Designing a minibinder for a GCN5 N-acetyltransferase

The starting design is a 64-residue minibinder that lays its first two helices, and the loop between them, against the N-acetyltransferase GCN5 from Micrococcaceae.

Target: MNLPAHALPPACLRPWKDTEADIDSILTAFEADDMAGQCAEPINSVAAARRWLEPWLDPINETAVAFAIDVDGLAVGHVMASAIDRRHDTAWVSYWVSSAARGTGLASRATAALADHCLGPLGLFRLELAYRVNNPSSASVARNAGFQVEGVERAKLRYLNEAGKPVRFDVETCARLGSDGPAPAVPLPICE

Starting binder: MDLLDAIRRLIRRNAPAFSPNDLYRYLQRLARIVEDLERRGEEDSPRYKEAKELFEELEARLEQ

Folding the sequences together gives this model.
Amino acid sequence: MNLPAHALPPACLRPWKDTEADIDSILTAFEADDMAGQCAEPINSVAAARRWLEPWLDPINETAVAFAIDVDGLAVGHVMASAIDRRHDTAWVSYWVSSAARGTGLASRATAALADHCLGPLGLFRLELAYRVNNPSSASVARNAGFQVEGVERAKLRYLNEAGKPVRFDVETCARLGSDGPAPAVPLPICE
Amino acid sequence: MDLLDAIRRLIRRNAPAFSPNDLYRYLQRLARIVEDLERRGEEDSPRYKEAKELFEELEARLEQ
Repeated sequence: MNLPAHALPPACLRPWKDTEADIDSILTAFEADDMAGQCAEPINSVAAARRWLEPWLDPINETAVAFAIDVDGLAVGHVMASAIDRRHDTAWVSYWVSSAARGTGLASRATAALADHCLGPLGLFRLELAYRVNNPSSASVARNAGFQVEGVERAKLRYLNEAGKPVRFDVETCARLGSDGPAPAVPLPICE
Repeated sequence: MDLLDAIRRLIRRNAPAFSPNDLYRYLQRLARIVEDLERRGEEDSPRYKEAKELFEELEARLEQ
């Protein structure tokens, strides 16, 4: 065999752009049923996708910083630090990856890159995130991005199962500090 | 930029990029500001009135 059998396409974090390609990526990502919780309104038209994109085009948005996760020129995800608090130098971290791009380590590498950016150049000291305990992918992303569990919020979230009956889930809360060492995951590069 | 100004822009520009959970974190920040101002007896201040208004506006948004 003369070619790498498993080489991954090039990936980076980059700014979101007001382009047809990025708008199409947003629309495609939000077609998946499990994405409804990632936005404040349905993203089912070009106009809605453009409204979703607007904060990231505004250079004076000082309460949040976000990047597109780019694979081979195509946006396949989003990573963000929000509710930035300059008194305590803290922020909340969230992300999503399009269903077709999941299971490849992108979320861990993207989150690690965002965290490095926030704790380094941006001058924040503490980053926070949380996830349901029944979501092992989220636990893996947090751990591999260098976050440590700080607590459990018992039975915090209520959902309906397939039978339509309520179930409750614990939420793990995690943090990563500027004084912590590098994340286990190799961060994505940040490009322009 | 002042934190209340930044939150006002976020709310008023109708930016759906923030999930309900993300917006809840901004609501928690507003609640602490309101509570701190109440503890200091500043309920008549312009800052208190603004923080309270933003809190109520964001809370209504999070209703659905």

All structures and binding effects here are computed, and none has been tested experimentally. Each step alters the template, the best design so far. Substituted residues belong to the binder, and their contact partners to the target.

1. Q: Loop residue Phe18 packs against Pro55, Trp56, Ala64 and Met80, and its backbone bonds to Ala40. Is changing phenylalanine 18 to methionine predicted to worsen binding? A: No, it improves it and becomes the template. Met18 keeps Trp56 and Ala40. The binder's Met1 loses its bond to Glu62, but its Asn14 gains contacts with Arg51, Glu54 and Pro55. The flexible side chain may let the first helix settle closer.

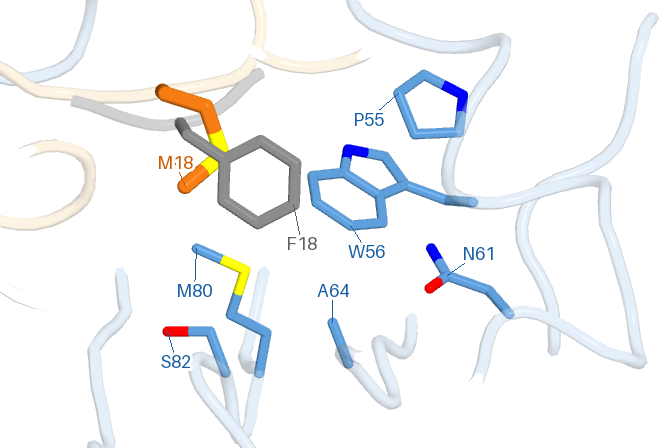
Phenylalanine 18 to methionine near Pro55, Trp56 and Met80, with the old side chain gray, the new orange and target residues blue. In every panel, a dashed line is a polar contact in that particular model; only those that persist from model to model count as bonds in the text.

2. Q: Leu10, in the first helix, rests on Pro55. In the model, does leucine 10 to phenylalanine tighten or loosen the complex? A: It loosens it greatly, leaving no reliable placement. The rigid ring is probably too bulky here.

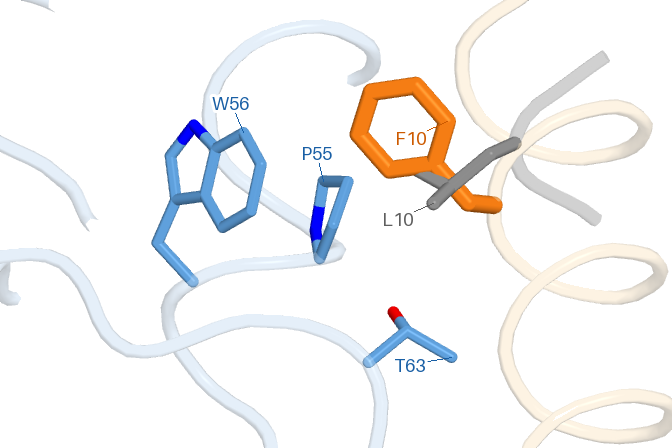
Leucine 10 to phenylalanine, overlaid on the template's pose, near Pro55, Trp56 and Thr63.

3. Q: Tyr26, in the second helix, packs on Thr63, Ser82 and Ala83 and hydrogen-bonds to Thr63 and Ala83. Would the tyrosine 26 to phenylalanine variant outcompete the template? A: No, it is predicted to lose, and its position is uncertain. Only the hydroxyl is removed, so its bonds likely help locate the helix.

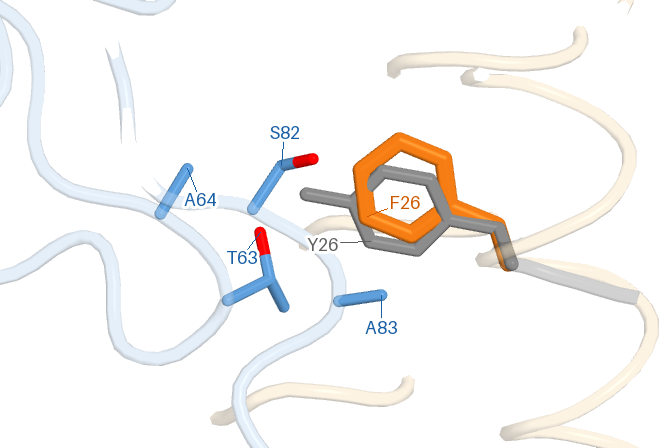
Tyrosine 26 to phenylalanine, overlaid on the template's pose, near Thr63, Ser82 and Ala83.

4. Q: Loop residue Ser19 lies against Gln38. Does serine 19 to isoleucine give tighter predicted binding? A: No, far weaker, with no dependable pose. A branched, oily side chain may crowd this turn.

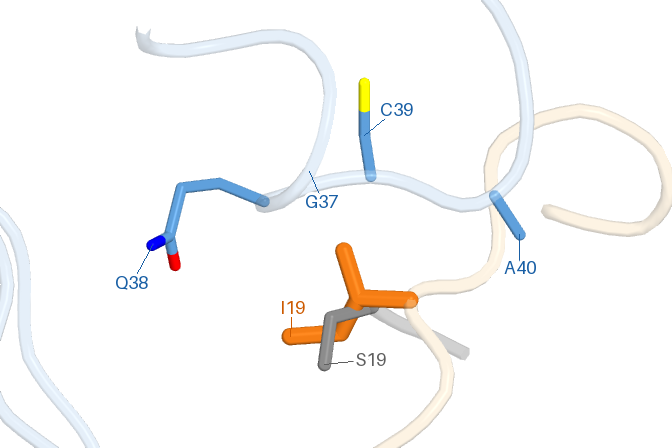
Serine 19 to isoleucine, overlaid on the template's pose, beside Gln38.

5. Q: Asn14, in the first helix, touches Pro55 and hydrogen-bonds to Glu54 and the Arg51 backbone. Is asparagine 14 to arginine expected to bind worse? A: Yes, much worse, and the model cannot place it with confidence. Arginine could pair with Glu54, but may be too long or repelled by Arg51.

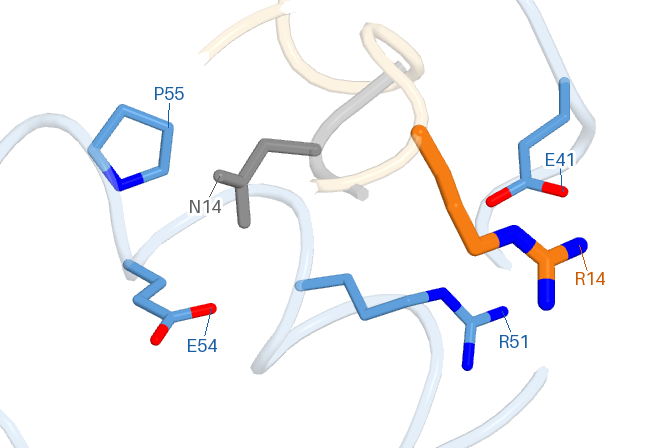
Asparagine 14 to arginine near Arg51, Glu54 and Pro55.

6. Q: Ser19 still contacts Gln38. Does serine 19 to leucine tighten or loosen the modeled complex? A: It loosens it sharply, again without a trustworthy pose. Two differently branched side chains fare alike, suggesting that bulk or lost polarity is the problem.

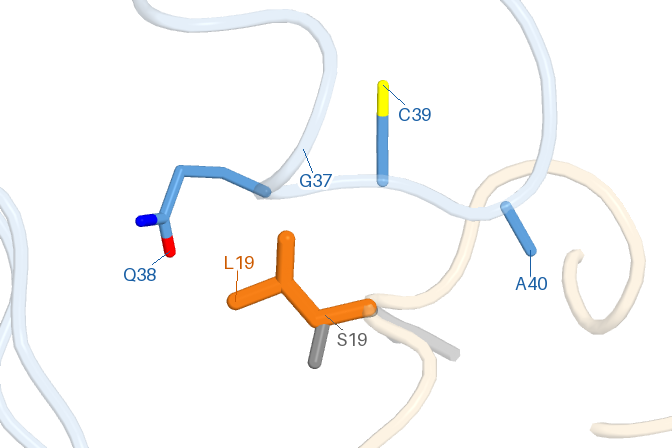
Serine 19 to leucine, overlaid on the template's pose, beside Gln38.

7. Q: Arg29, in the second helix, forms a salt bridge with Asp85 and bonds to the Ile84 backbone. Would arginine 29 to leucine outcompete the template? A: Yes, by a wide predicted margin, and it is carried forward. Leu29 packs on Ala83 and Asp85, while the binder's Ala17 gains Glu41 and its Ser19 a backbone bond to Gln38. Compact nonpolar packing is apparently worth more here than the charge pair.

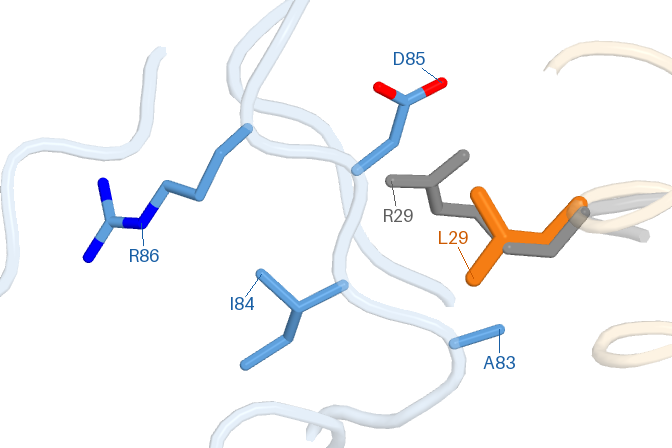
Arginine 29 to leucine near Ala83, Ile84 and Asp85.

8. Q: Ile7, in the first helix, grazes Thr63, and Pro20, opening the second, grazes Gly37, Cys39 and Ala40. Do isoleucine 7 to leucine and proline 20 to tyrosine together give tighter computed binding? A: Yes, and both enter the template. Leu7 only brushes Ala83, while Tyr20 packs on Gly37 and Ala40 and bonds backbone to backbone with Gly37. The binder shifts, gaining packing through its Leu3 and Arg9 but losing its Arg13 salt bridge to Glu54 and its Asn14 hydrogen bonds. Replacing proline frees a backbone NH, which may help, but neither substitution is tested alone.

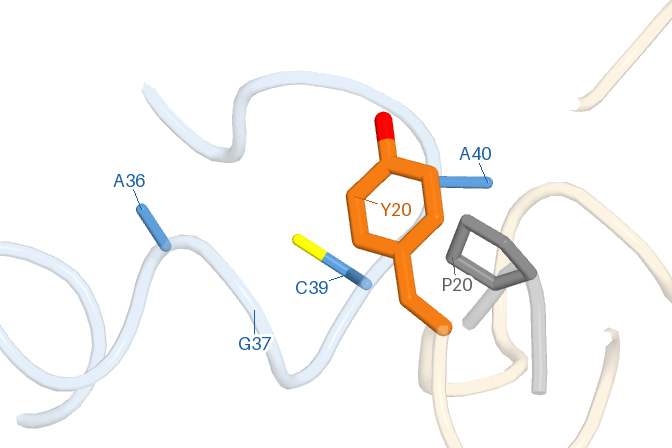
Proline 20 to tyrosine near Gly37, Cys39 and Ala40.

9. Q: Arg9, in the first helix, packs on Thr63. Is arginine 9 to methionine predicted to bind worse? A: No, about equally, so the template stays. Methionine keeps the contact, suggesting that charge matters little here, though the binder's Pro16 loses its backbone bond to Ala40.

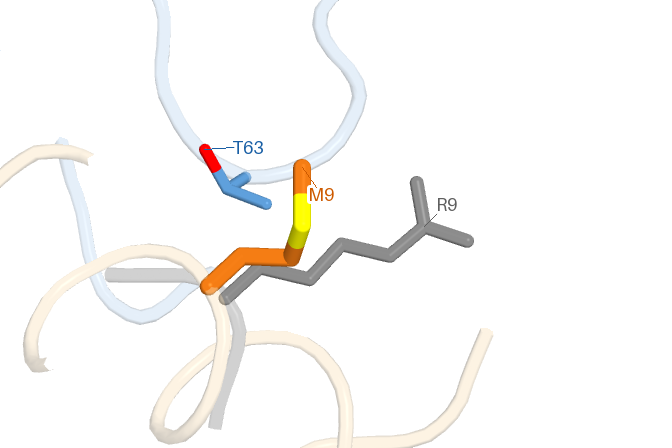
Arginine 9 to methionine beside Thr63.

10. Q: Leu3, early in the first helix, lies on Ala83 and Asp85. In the model, does leucine 3 to methionine tighten or loosen the complex? A: It loosens it. Met3 retains only Asp85, and the binder's Pro16 and Tyr20 lose their bond and packing, respectively, with Ala40. Leucine's branched shape probably fits better.

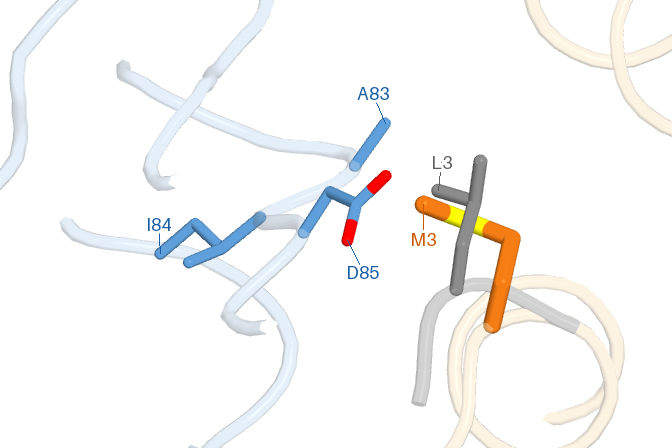
Leucine 3 to methionine near Ala83 and Asp85.

11. Q: Arg25, in the second helix, packs on Trp92 and forms a salt bridge with Glu128. Would arginine 25 to asparagine outcompete the template? A: No, it is predicted to lose heavily. Asn25 still touches Trp92, and the binder's Tyr24 picks up Leu157, but the salt bridge disappears, which is the likely cost.

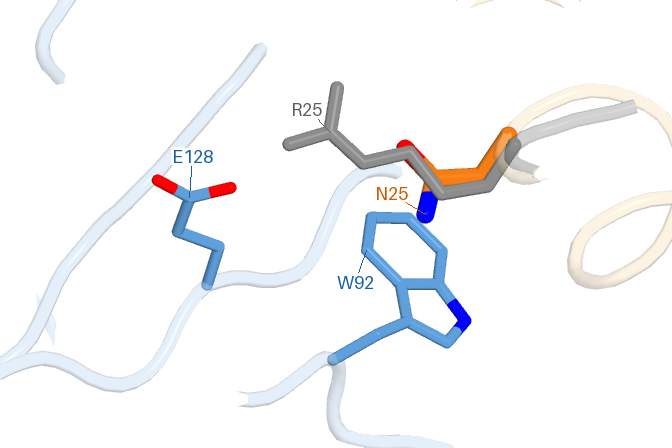
Arginine 25 to asparagine near Trp92 and Glu128.

12. Q: Gln28, in the second helix, hydrogen-bonds to Glu153. Does glutamine 28 to serine bind more tightly in the model? A: No, about as tightly, and it is not kept. The shorter serine makes no lasting contact, so this bond seems dispensable.

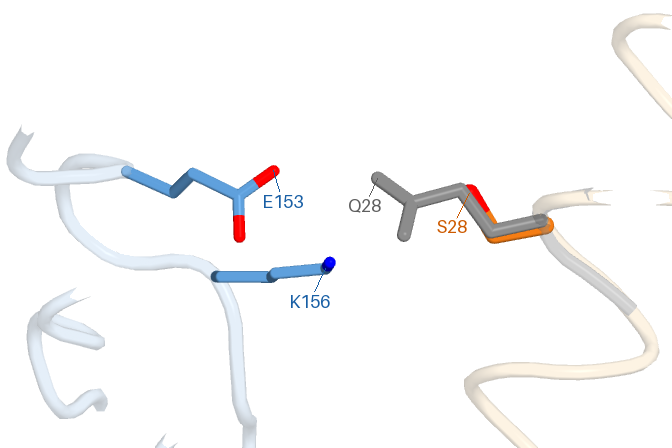
Glutamine 28 to serine near Glu153 and Lys156.

13. Q: Leu23, in the second helix, just reaches Ala40. Is leucine 23 to phenylalanine expected to bind worse? A: No, about equally, and leucine stays. The ring packs on Ala40 and the binder's Pro16 gains Arg51, but Pro16 loses Glu41 and its Ala40 bond, and the binder's Ala17 its Trp52 bond. These changes may cancel.

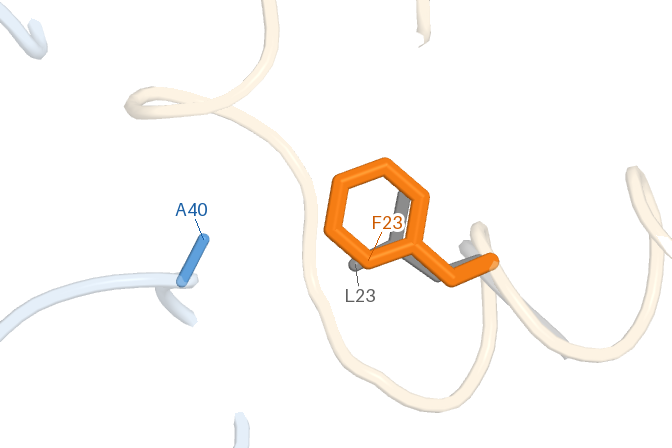
Leucine 23 to phenylalanine beside Ala40.

14. Q: Met1, at the chain's start, packs on Glu62 and Thr63, and Asp22, in the second helix, hydrogen-bonds to Trp92 and Ser94. Do methionine 1 to serine and aspartate 22 to valine tighten or loosen the modeled complex? A: They loosen it greatly. Both new residues make only glancing contact. The binder's Asn21 loses its bond to Ala130, though its Gln28 gains one to Lys156. Valine cannot replace aspartate's bonds, a plausible cause, but either substitution could contribute.

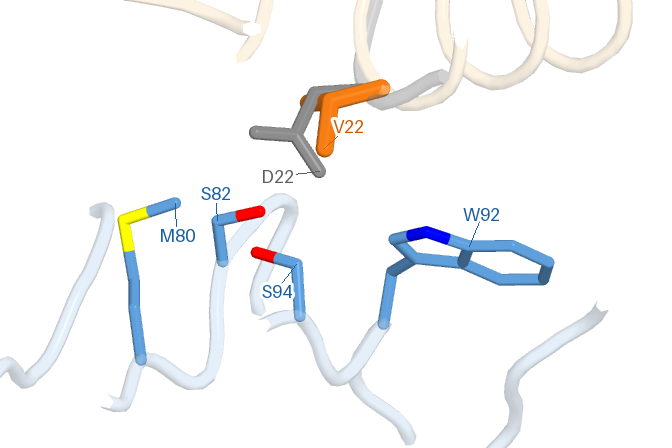
Aspartate 22 to valine near Ser82, Trp92 and Ser94.

15. Q: Pro16, late in the first helix, packs on Glu41 and bonds backbone to backbone with Ala40. Would proline 16 to glycine outcompete the template? A: Yes, it is predicted to, and it takes over as template. Gly16 makes backbone bonds with both Ala40 and Glu41, although the binder's Ala17 loses Trp56. Glycine's flexibility and free NH likely allow the extra bond.

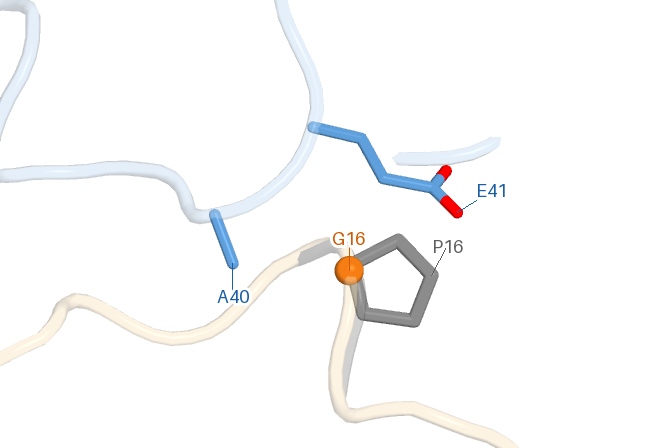
Proline 16 to glycine beside Ala40 and Glu41.

16. Q: Arg25 still meets Trp92 and Glu128. Does arginine 25 to lysine give tighter predicted binding? A: No, about the same, so arginine remains. Lysine preserves the packing and the salt bridge, suggesting that either long, positive side chain serves.

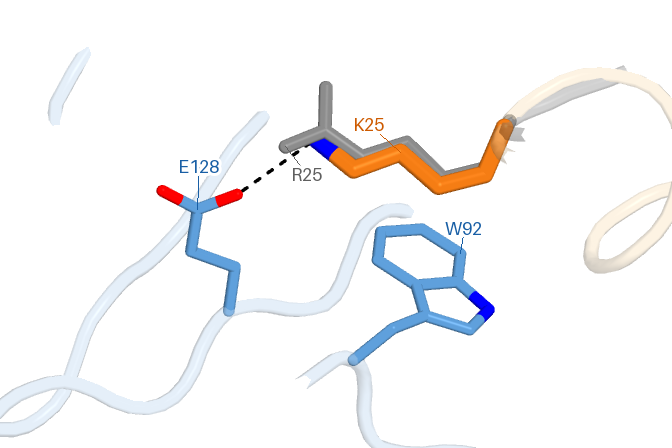
Arginine 25 to lysine near Trp92 and Glu128.

17. Q: Ala6, in the first helix, sits on Thr63. Is alanine 6 to arginine predicted to bind worse? A: No, about equally, and it is not adopted. Arg6 keeps Thr63, packs on Ile84 and bonds to the Glu62 and Ile84 backbones. The binder's Tyr26 gains packing on Ser82, but its Met1 loses Thr63 and its Leu10 loses Ala83, perhaps offsetting the gains.

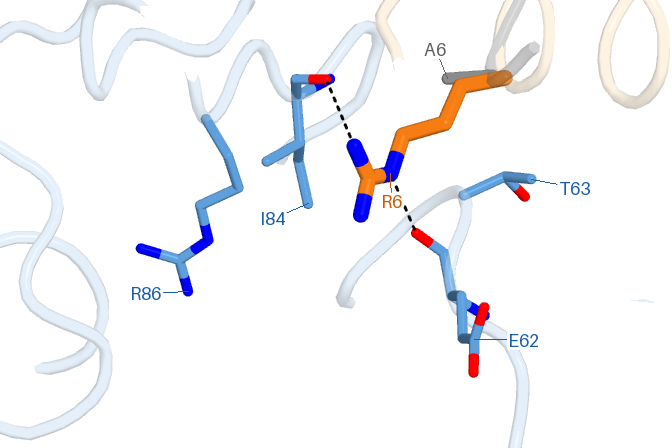
Alanine 6 to arginine near Glu62, Thr63 and Ile84.

18. Q: With Arg25 on Trp92 and paired with Glu128, does arginine 25 to phenylalanine tighten or loosen the modeled complex? A: It loosens it. The ring packs on Trp92 but cannot form the salt bridge, and relief of a like-charge approach between the binder's Arg40 and the target's Arg87 does not compensate. All three replacements here point to the value of positive charge.

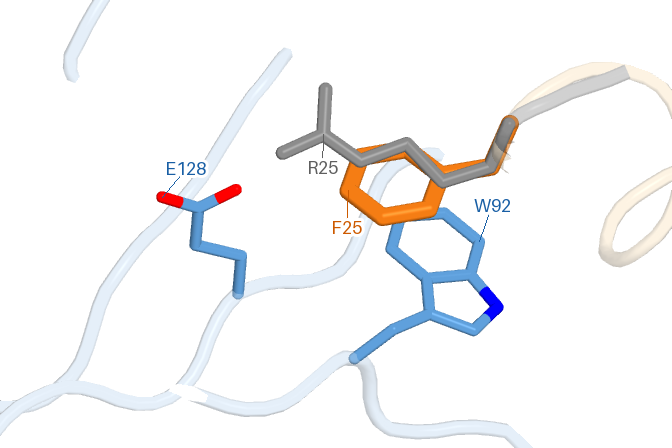
Arginine 25 to phenylalanine near Trp92 and Glu128.

The best design comes from step 15 and carries Leu7, Gly16, Met18, Tyr20 and Leu29. Its interface is modeled with confidence, and it is predicted to bind far better than the start.

Final binder: MDLLDALRRLIRRNAGAMSYNDLYRYLQLLARIVEDLERRGEEDSPRYKEAKELFEELEARLEQ

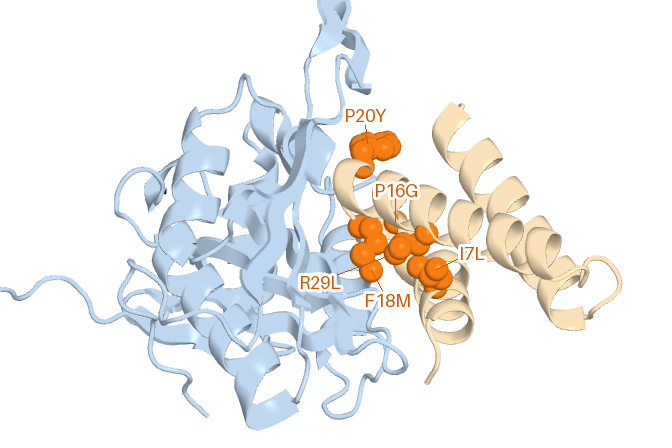
The final complex, with the target pale blue, the binder pale orange and side chains that differ from the start as orange spheres.

The predictions favor a binder that pairs its backbone with the target's Gly37 to Glu41 loop, using glycine at binder position 16, flexible methionine at 18 against Trp56, small serine at 19 and tyrosine at 20, the last tested only alongside Leu7. They favor leucines at binder positions 3 and 29 for the Ala83 and Asp85 patch, a long, positive side chain at 25 for Trp92 and Glu128, a tyrosine hydroxyl at 26 near Ser82 and, less certainly, aspartate at 22 for Trp92 and Ser94. Binder positions 6, 9, 23 and 28 tolerate the substitutions tried. The predictions argue against phenylalanine at 10, arginine at 14, bulky oily residues at 19, and removing the charge at 25 or the hydroxyl at 26.